The target was adenylate kinase from Katanobacteria.

Target sequence: MKILVMGPQASGKGTQAELLSKTFDLPAISVGGLLRDLPEQHPLYASVRADLNAGRLVNTNVAVEVIKERISQPDCKNGYIMDGWARRTSDIEAFNPEPDWVLHIVIPRNESIKRITGRRICVADGKVYNIYTLPKEELEKCKGDLIQRDDDTEIAVNKRLEIYQTETIPVVEDFRKKGVLIEIDGMGLPDEVFSRVLSALELAEKSKA

Starting binder sequence: SLEEEIKELKIKINKLIAEMISLKKSDDDDELKMSKEDKKKYEFLLEQIVFLFKILREVEERYAKQ

The predicted pose of the binder on its target:
Amino acid sequence: MKILVMGPQASGKGTQAELLSKTFDLPAISVGGLLRDLPEQHPLYASVRADLNAGRLVNTNVAVEVIKERISQPDCKNGYIMDGWARRTSDIEAFNPEPDWVLHIVIPRNESIKRITGRRICVADGKVYNIYTLPKEELEKCKGDLIQRDDDTEIAVNKRLEIYQTETIPVVEDFRKKGVLIEIDGMGLPDEVFSRVLSALELAEKSKA
Amino acid sequence: SLEEEIKELKIKINKLIAEMISLKKSDDDDELKMSKEDKKKYEFLLEQIVFLFKILREVEERYAKQ
């Protein structure tokens, strides 16, 4: 079974992908992680590092080659959970994984902004905190200054969300037209979201049988 | 009661998920490199969470059939 997980930044899609991976005993493939963790001796290492260091998206054909290499491994023979692909139409044109299902985890725009702009890094312990979503007791565990990342500002977040709307949503709609899109309400606690994911997958699988 | 079992399971699952998330380290990405010890703890928590979810689904199914 092949599942592609999509959603805006801070939708919780990474947590859901990990839970799915363990529940179904399928490898979880983060395309971003795959590219960042490419070994130094890999023939494509220099090309990937050049794009990453410049803050660019990795060249699409290079990324496809790395992805195809990964999914050809024996642990992927029964399928996989993929995250970080299909960010734009050209990704699918270069490589369509033909997922059995696409899980689109949705949160309101203002919730995305809240989750991202509330993110802080504790200088004392290096851990990530959130000033809007954590109770005061948890925030007090940071014994130093809380620093916001340069790209966690509301202006930066709004720019990324506009790119998601203009570039990624058309891909989501293409999967909807193919009848493989499952839309999940990403609001609430992670267990509540995962219960929705499991129930929706069960219904979708029954509709095919 | 089955209702109380369901509530207790959900509370326990969410505590374990919160602990799992807390093992992530700070960097520019959501997926962080963890130490070998933290990776081992993370995988153990993930196994426990999935096991408890299986129990929760079974208990919910029994409750729905009452």

Every structure and effect described here was predicted by computer, not measured.

The first variant changed binder phenylalanine 53 to tyrosine, and predicted affinity fell. On the binder's second helix, Phe53 had rested against target Asp191 and Phe194, whereas the tyrosine kept only the contact with Phe194. Tyrosine adds a hydroxyl that needs both room and a hydrogen-bonding partner, and this site may have offered it a poor fit. The starting design remained the incumbent, the best design so far.

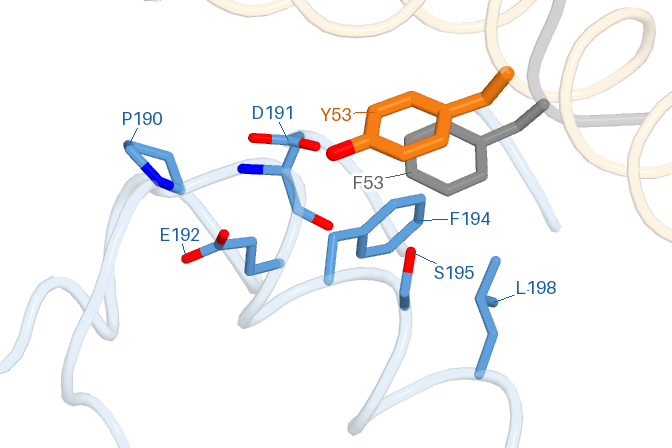
Binder phenylalanine 53 to tyrosine, with the old side chain in gray, the new one in orange, and target residues including Asp191, Phe194 and Leu198 in blue. Dashes in these pictures mark polar contacts in a single prediction; the text counts only contacts that most of the models share.

Changing isoleucine 21 to valine together with leucine 46 to arginine made predicted affinity fall steeply. Binder Ile21, on the first helix, had only grazed target Thr15, while Leu46, on the second, lay against target Leu19 and Lys22. The variant could not be placed reliably on the target, so its contacts are unknown. A positive arginine beside a leucine and a lysine is a plausible culprit, but the edits were not separated. Neither was kept.

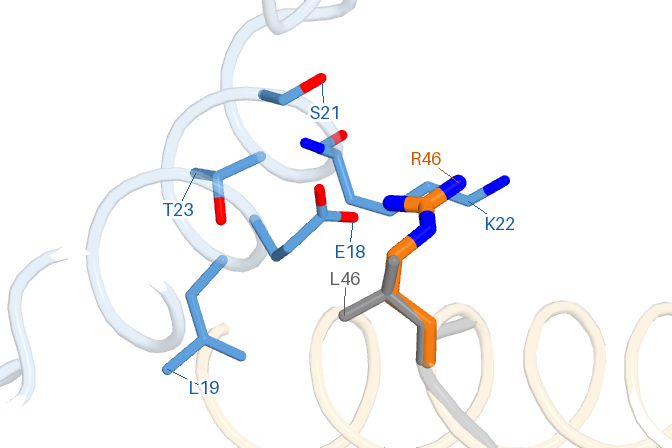
Binder leucine 46 to arginine, overlaid on the incumbent's pose near target Glu18, Leu19 and Lys22.

With tyrosine 42 changed to phenylalanine, the next variant outperformed the incumbent in silico and replaced it. Tyr42, on the binder's second helix, had scarcely reached target Glu18, but Phe42 settled against it. Binder Lys25 also gained contact with target Gly126. Removing the hydroxyl may have let the ring lie closer to the nonpolar stem of the glutamate, since even a charged residue offers some surface for packing.

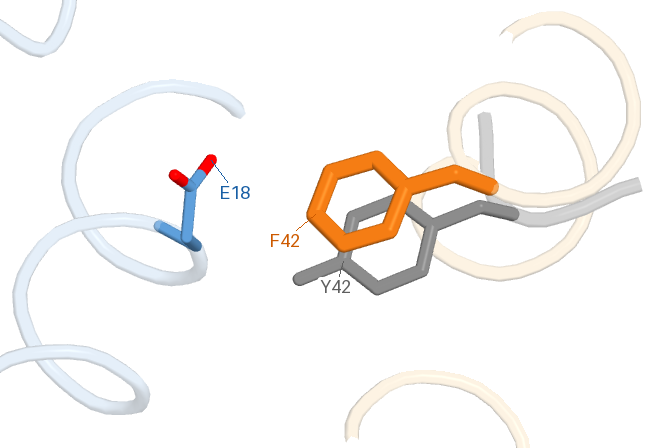
Binder tyrosine 42 to phenylalanine, beside target Glu18.

Two edits in the loop between the binder's helices, lysine 25 to histidine and glutamate 31 to aspartate, left predicted affinity about the same. Lys25 had touched target Gly126 and hydrogen-bonded to its backbone, while His25 leaned on target Val128 instead. Glu31 had formed a salt bridge with target Arg36, which the shorter Asp31 hardly reached. Binder Asp28 picked up contact with target Gln9, so gains and losses may have offset each other. The incumbent stayed.

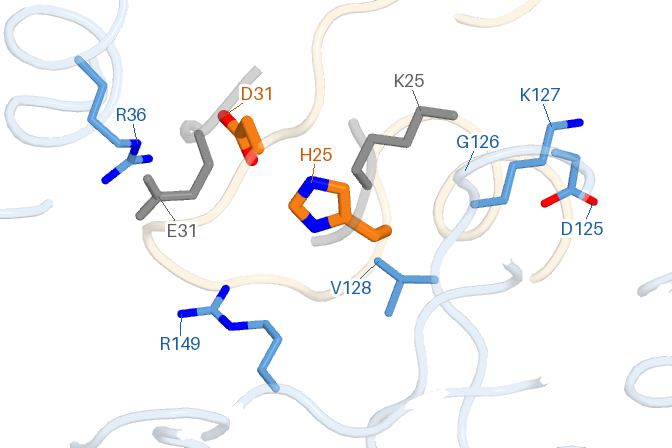
Binder lysine 25 to histidine and glutamate 31 to aspartate, with target Arg36, Gly126 and Val128.

Serine 26 to aspartate, in the same loop, made no appreciable difference to predicted affinity and was not carried forward. Ser26 had brushed target Arg119 and Val128, whereas Asp26 formed a hydrogen bond with target Thr15. Meanwhile, binder Lys25 stopped packing against target Gly126. Loop residues tend to move together, and the new bond may have come at a neighbor's expense.

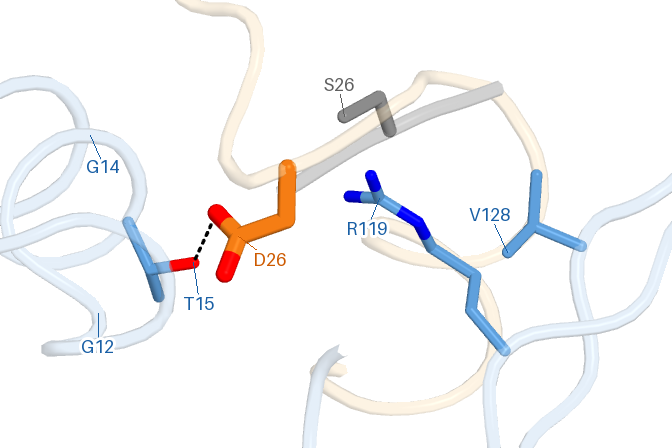
Binder serine 26 to aspartate, near target Thr15, Arg119 and Val128.

The variant carrying phenylalanine 53 to isoleucine was expected to be a weaker binder and was set aside. In the incumbent, Phe53 spread across target Asp191, Phe194, Ser195 and Leu198. Isoleucine reached only Phe194, and binder Asn14 lost its hydrogen bond to the backbone of target Asp191. Taken with the tyrosine result, this suggests that the site favored the particular shape of an unsubstituted phenyl ring, and that being hydrophobic or aromatic was not enough.

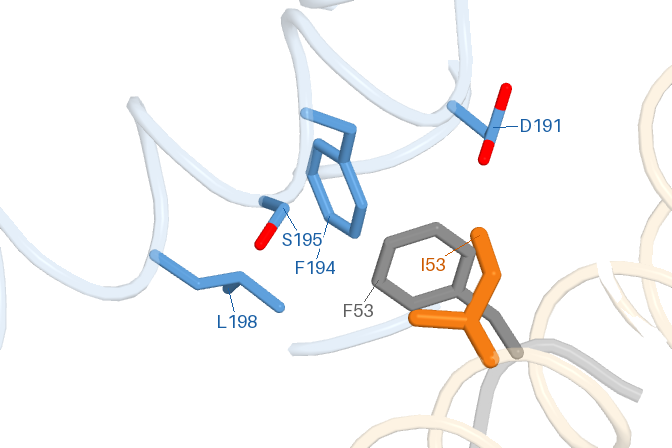
Binder phenylalanine 53 to isoleucine, with target Asp191, Phe194, Ser195 and Leu198.

Serine 22 to isoleucine came with lysine 25 to glycine, and predicted affinity rose. On the first helix, Ser22 had contacted only target Lys127, while Ile22 also reached Tyr129 and Leu134, natural partners for a hydrophobic side chain. Gly25 gave up the contacts with target Gly126 and merely skimmed Val128. Further along the loop, binder Asp27 met target Gly12, binder Asp28 met target Gln9, and binder Asp29 made a backbone hydrogen bond with target Arg36. Glycine's flexibility may have let the loop settle, although the gain cannot be assigned to either edit alone. This variant became the incumbent.

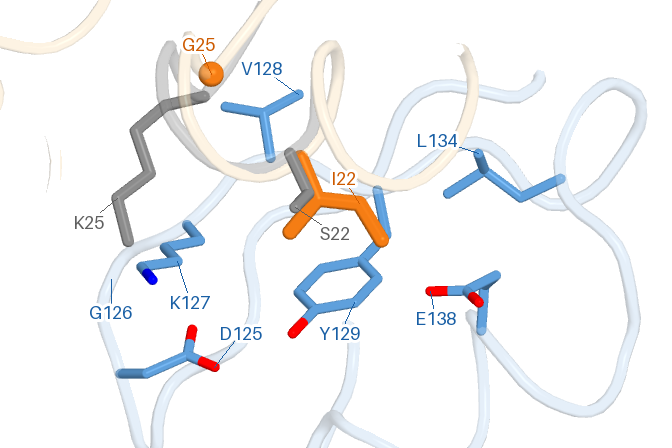
Binder serine 22 to isoleucine and lysine 25 to glycine, among target Gly126, Lys127, Val128, Tyr129 and Leu134.

When methionine 20 to glutamine was paired with aspartate 27 to glutamine, predicted affinity decreased sharply. Met20, on the first helix, had lightly touched target Thr15, and Gln20 found no lasting partner. Asp27 had lain against target Gly12 and hydrogen-bonded to Thr15. Gln27 stayed by Gly12 but bonded through its backbone to the backbone of target Gly14 and Thr15, and binder Asp30 lost a salt bridge with target Arg149. This glycine-rich stretch of the target is the phosphate-binding loop typical of adenylate kinases. Removing a negative charge beside it could therefore have been costly, though the edit at position 20 may have contributed. Both were discarded.

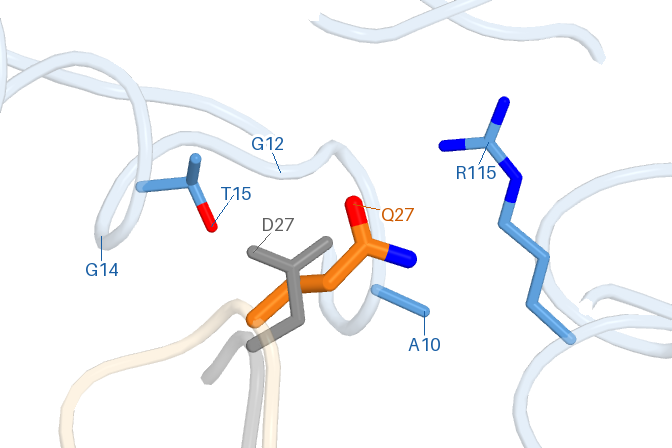
Binder aspartate 27 to glutamine, beside target Gly12, Gly14 and Thr15.

A variant combining asparagine 14 to histidine with glutamate 31 to aspartate underperformed in silico and was dropped. Asn14, on the first helix, had contacted target Leu189 and hydrogen-bonded to both the side chain and backbone of target Asp191. His14 kept all but the backbone bond, while binder residue 31 stayed marginal to target Arg36. Binder Lys10 lost contact with Asp191, and binder Asp30 lost its salt bridge to target Arg149. New contacts from binder Ile17 to Asp191 and from binder Glu43 to target Lys22 apparently did not compensate. Since Asp31 had appeared earlier in a neutral variant, histidine is the likelier cause.

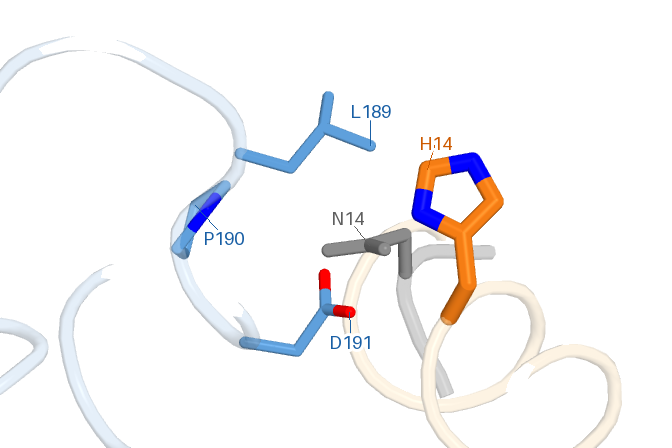
Binder asparagine 14 to histidine, with target Leu189, Pro190 and Asp191.

Valine 50 to asparagine brought a large fall in predicted affinity, and the incumbent stood. Val50, on the binder's second helix, had sat against target Lys22, and the variant had no dependable placement from which to read new contacts. Valine probably covered the hydrocarbon part of the lysine side chain, where a polar amide would shed water without finding hydrogen bonds in return.

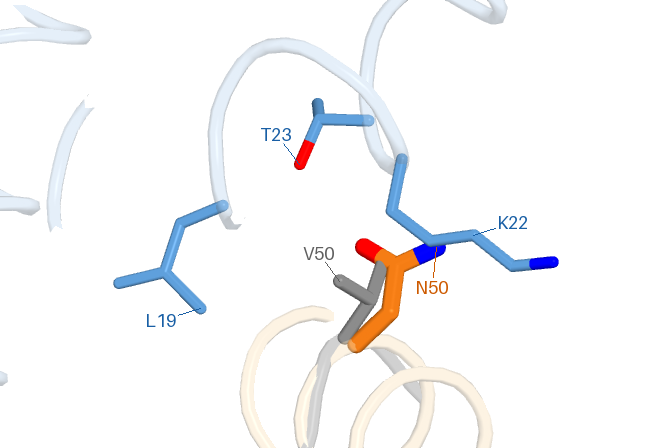
Binder valine 50 to asparagine, overlaid on the incumbent's pose near target Leu19, Lys22 and Thr23.

After the edit of arginine 57 to valine, predicted affinity was essentially unchanged. Further along the second helix, Arg57 had lain against target Leu198 and formed a salt bridge with Glu202, while Val57 made no consistent contact. Elsewhere, binder Glu19 gained a salt bridge with target Lys141, and binder Lys10 lost touch with target Asp191. Either the new bridge compensated or the old one was worth little, as is common for exposed charge pairs. The incumbent kept its arginine.

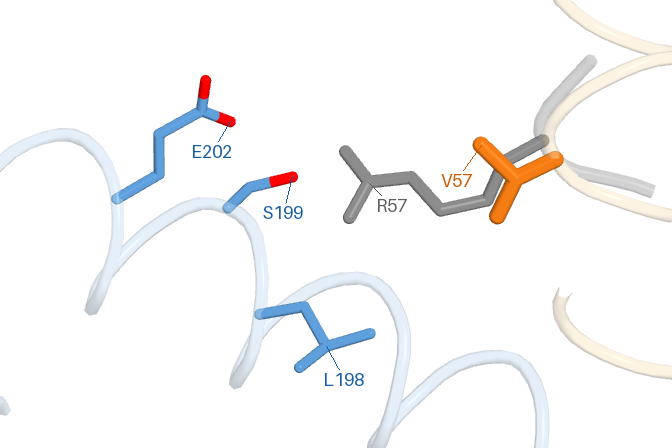
Binder arginine 57 to valine, near target Leu198, Ser199 and Glu202.

Asparagine 14 to aspartate, made alongside glutamate 47 to lysine, gave a variant expected to be a weaker binder. Asp14 retained the packing against target Leu189 and Asp191 and the bond to the latter's backbone, but lost the side-chain hydrogen bond and put negative charges close together. On the second helix, Lys47 still touched target Lys22 but could not form the salt bridge that Glu47 had made. Each edit traded an attraction for a likely repulsion, so either could explain the result. Neither was adopted.

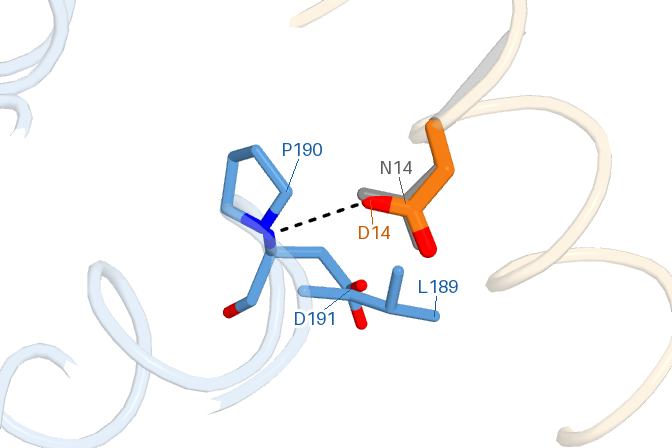
Binder asparagine 14 to aspartate, with target Leu189, Pro190 and Asp191.

The next edit was alanine 18 to lysine, and predicted affinity decreased. Ala18, on the first helix, had made glancing contact with target Leu134 and Glu138. Lysine might have paired with that glutamate, yet it formed no stable contact with the target. The contacts do not readily explain the decrease, and the incumbent was retained.

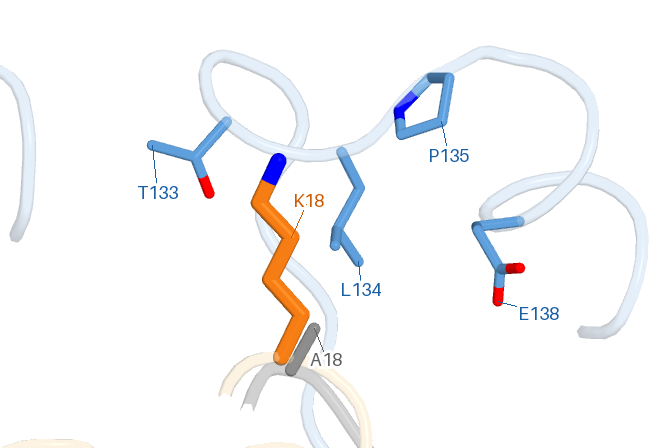
Binder alanine 18 to lysine, near target Leu134, Pro135 and Glu138.

Pairing asparagine 14 to histidine with leucine 32 to alanine produced a variant that underperformed the incumbent in silico. His14 kept contact with target Leu189 and a hydrogen bond to Asp191, but lost the packing and backbone bond there. In the loop, Leu32 had only grazed target Gly126 and Val128, and Ala32 had no regular partner. Binder Ile17 gained contact with Asp191 as binder Lys10 lost it, and binder Lys24 reached target Gly14. Neither edit was kept. The repeated declines on replacing Asn14 suggest that its neutral amide suited Asp191, although it was never edited alone.

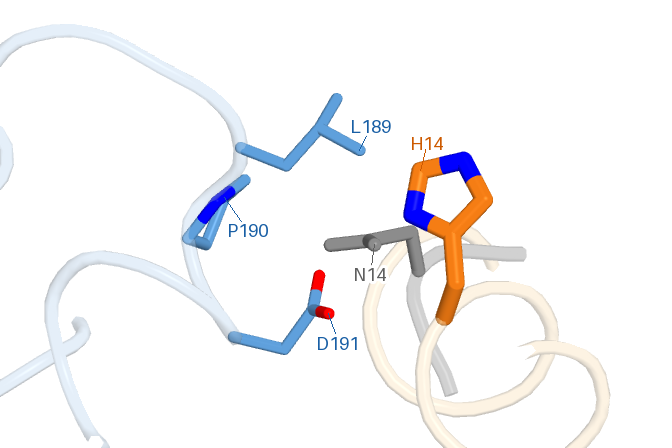
Binder asparagine 14 to histidine, beside target Leu189, Pro190 and Asp191.

With alanine 18 changed to tyrosine and glutamate 31 to phenylalanine, predicted affinity increased, and both edits were kept. Where alanine had hardly reached the target, Tyr18 lay across Leu134, Pro135, Glu138 and Pro190. This largely nonpolar patch plausibly suited a broad ring better than the charged lysine tried earlier. In the loop, Glu31 had only brushed target Ser30 and Arg36, whereas Phe31 pressed against Gly33 and Arg36. Binder Glu19 gained a salt bridge with target Lys141, while binder Asn14 and Leu46 lost contact with target Leu189 and Leu19, respectively. Both rings added packing, so neither can take sole credit.

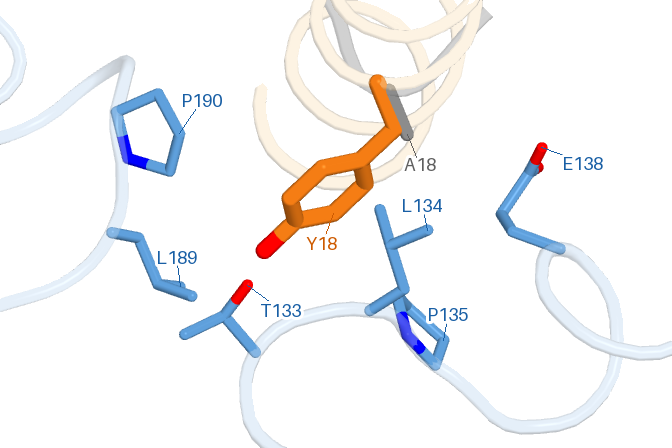
Binder alanine 18 to tyrosine, with target Leu134, Pro135, Glu138 and Pro190.

That variant was the best overall, carrying Tyr18, Ile22, Gly25, Phe31 and Phe42. Its interface was predicted with confidence, and it was expected to be a much stronger binder than the starting design.

Final binder sequence: SLEEEIKELKIKINKLIYEMIILKGSDDDDFLKMSKEDKKKFEFLLEQIVFLFKILREVEERYAKQ

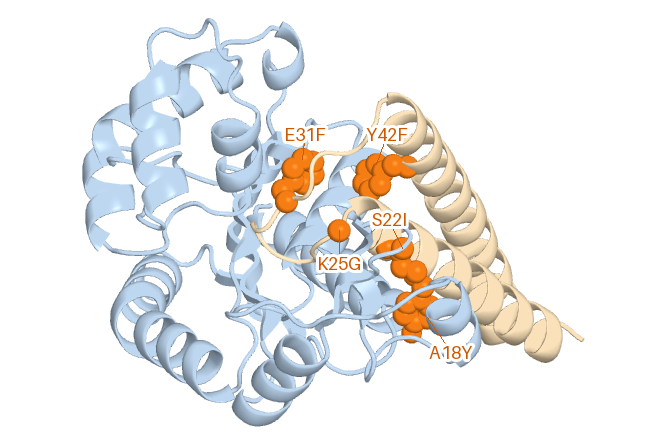
The whole final complex, with the target in pale blue, the binder in pale orange, and side chains that differ from the start as orange spheres.

Against this target, the predictions favored a binder whose second helix presented nonpolar side chains: Phe42 against target Glu18, Leu46, Ile49 and Val50 around target Leu19 and Lys22, and Phe53 over target Phe194 and Leu198. On the first helix, they favored a neutral amide at position 14 to hydrogen-bond with target Asp191, and an aromatic ring at 18 and a branched hydrophobic residue at 22 around target Leu134. The preferred loop had glycine at 25, a ring at 31 against target Arg36, and aspartates at 27, 28 and 30 facing target Thr15, Lys13 and Arg119, respectively. The preferences at binder positions 42, 50 and 53 rest on single edits, while the others are inferred from paired edits or modelled contacts.

The predictions disfavored a polar amide at binder position 50, tyrosine or isoleucine at 53, and lysine at 18. Less directly, they argued against positive charge at 46 or 47 near target Lys22, replacing Asn14, and removing the charge at 27. The salt bridge from binder Arg57 appeared dispensable. Every variant that raised predicted affinity added close packing by an aromatic or hydrophobic side chain while leaving binder Asn14, Asp27, Val50 and Phe53 in place.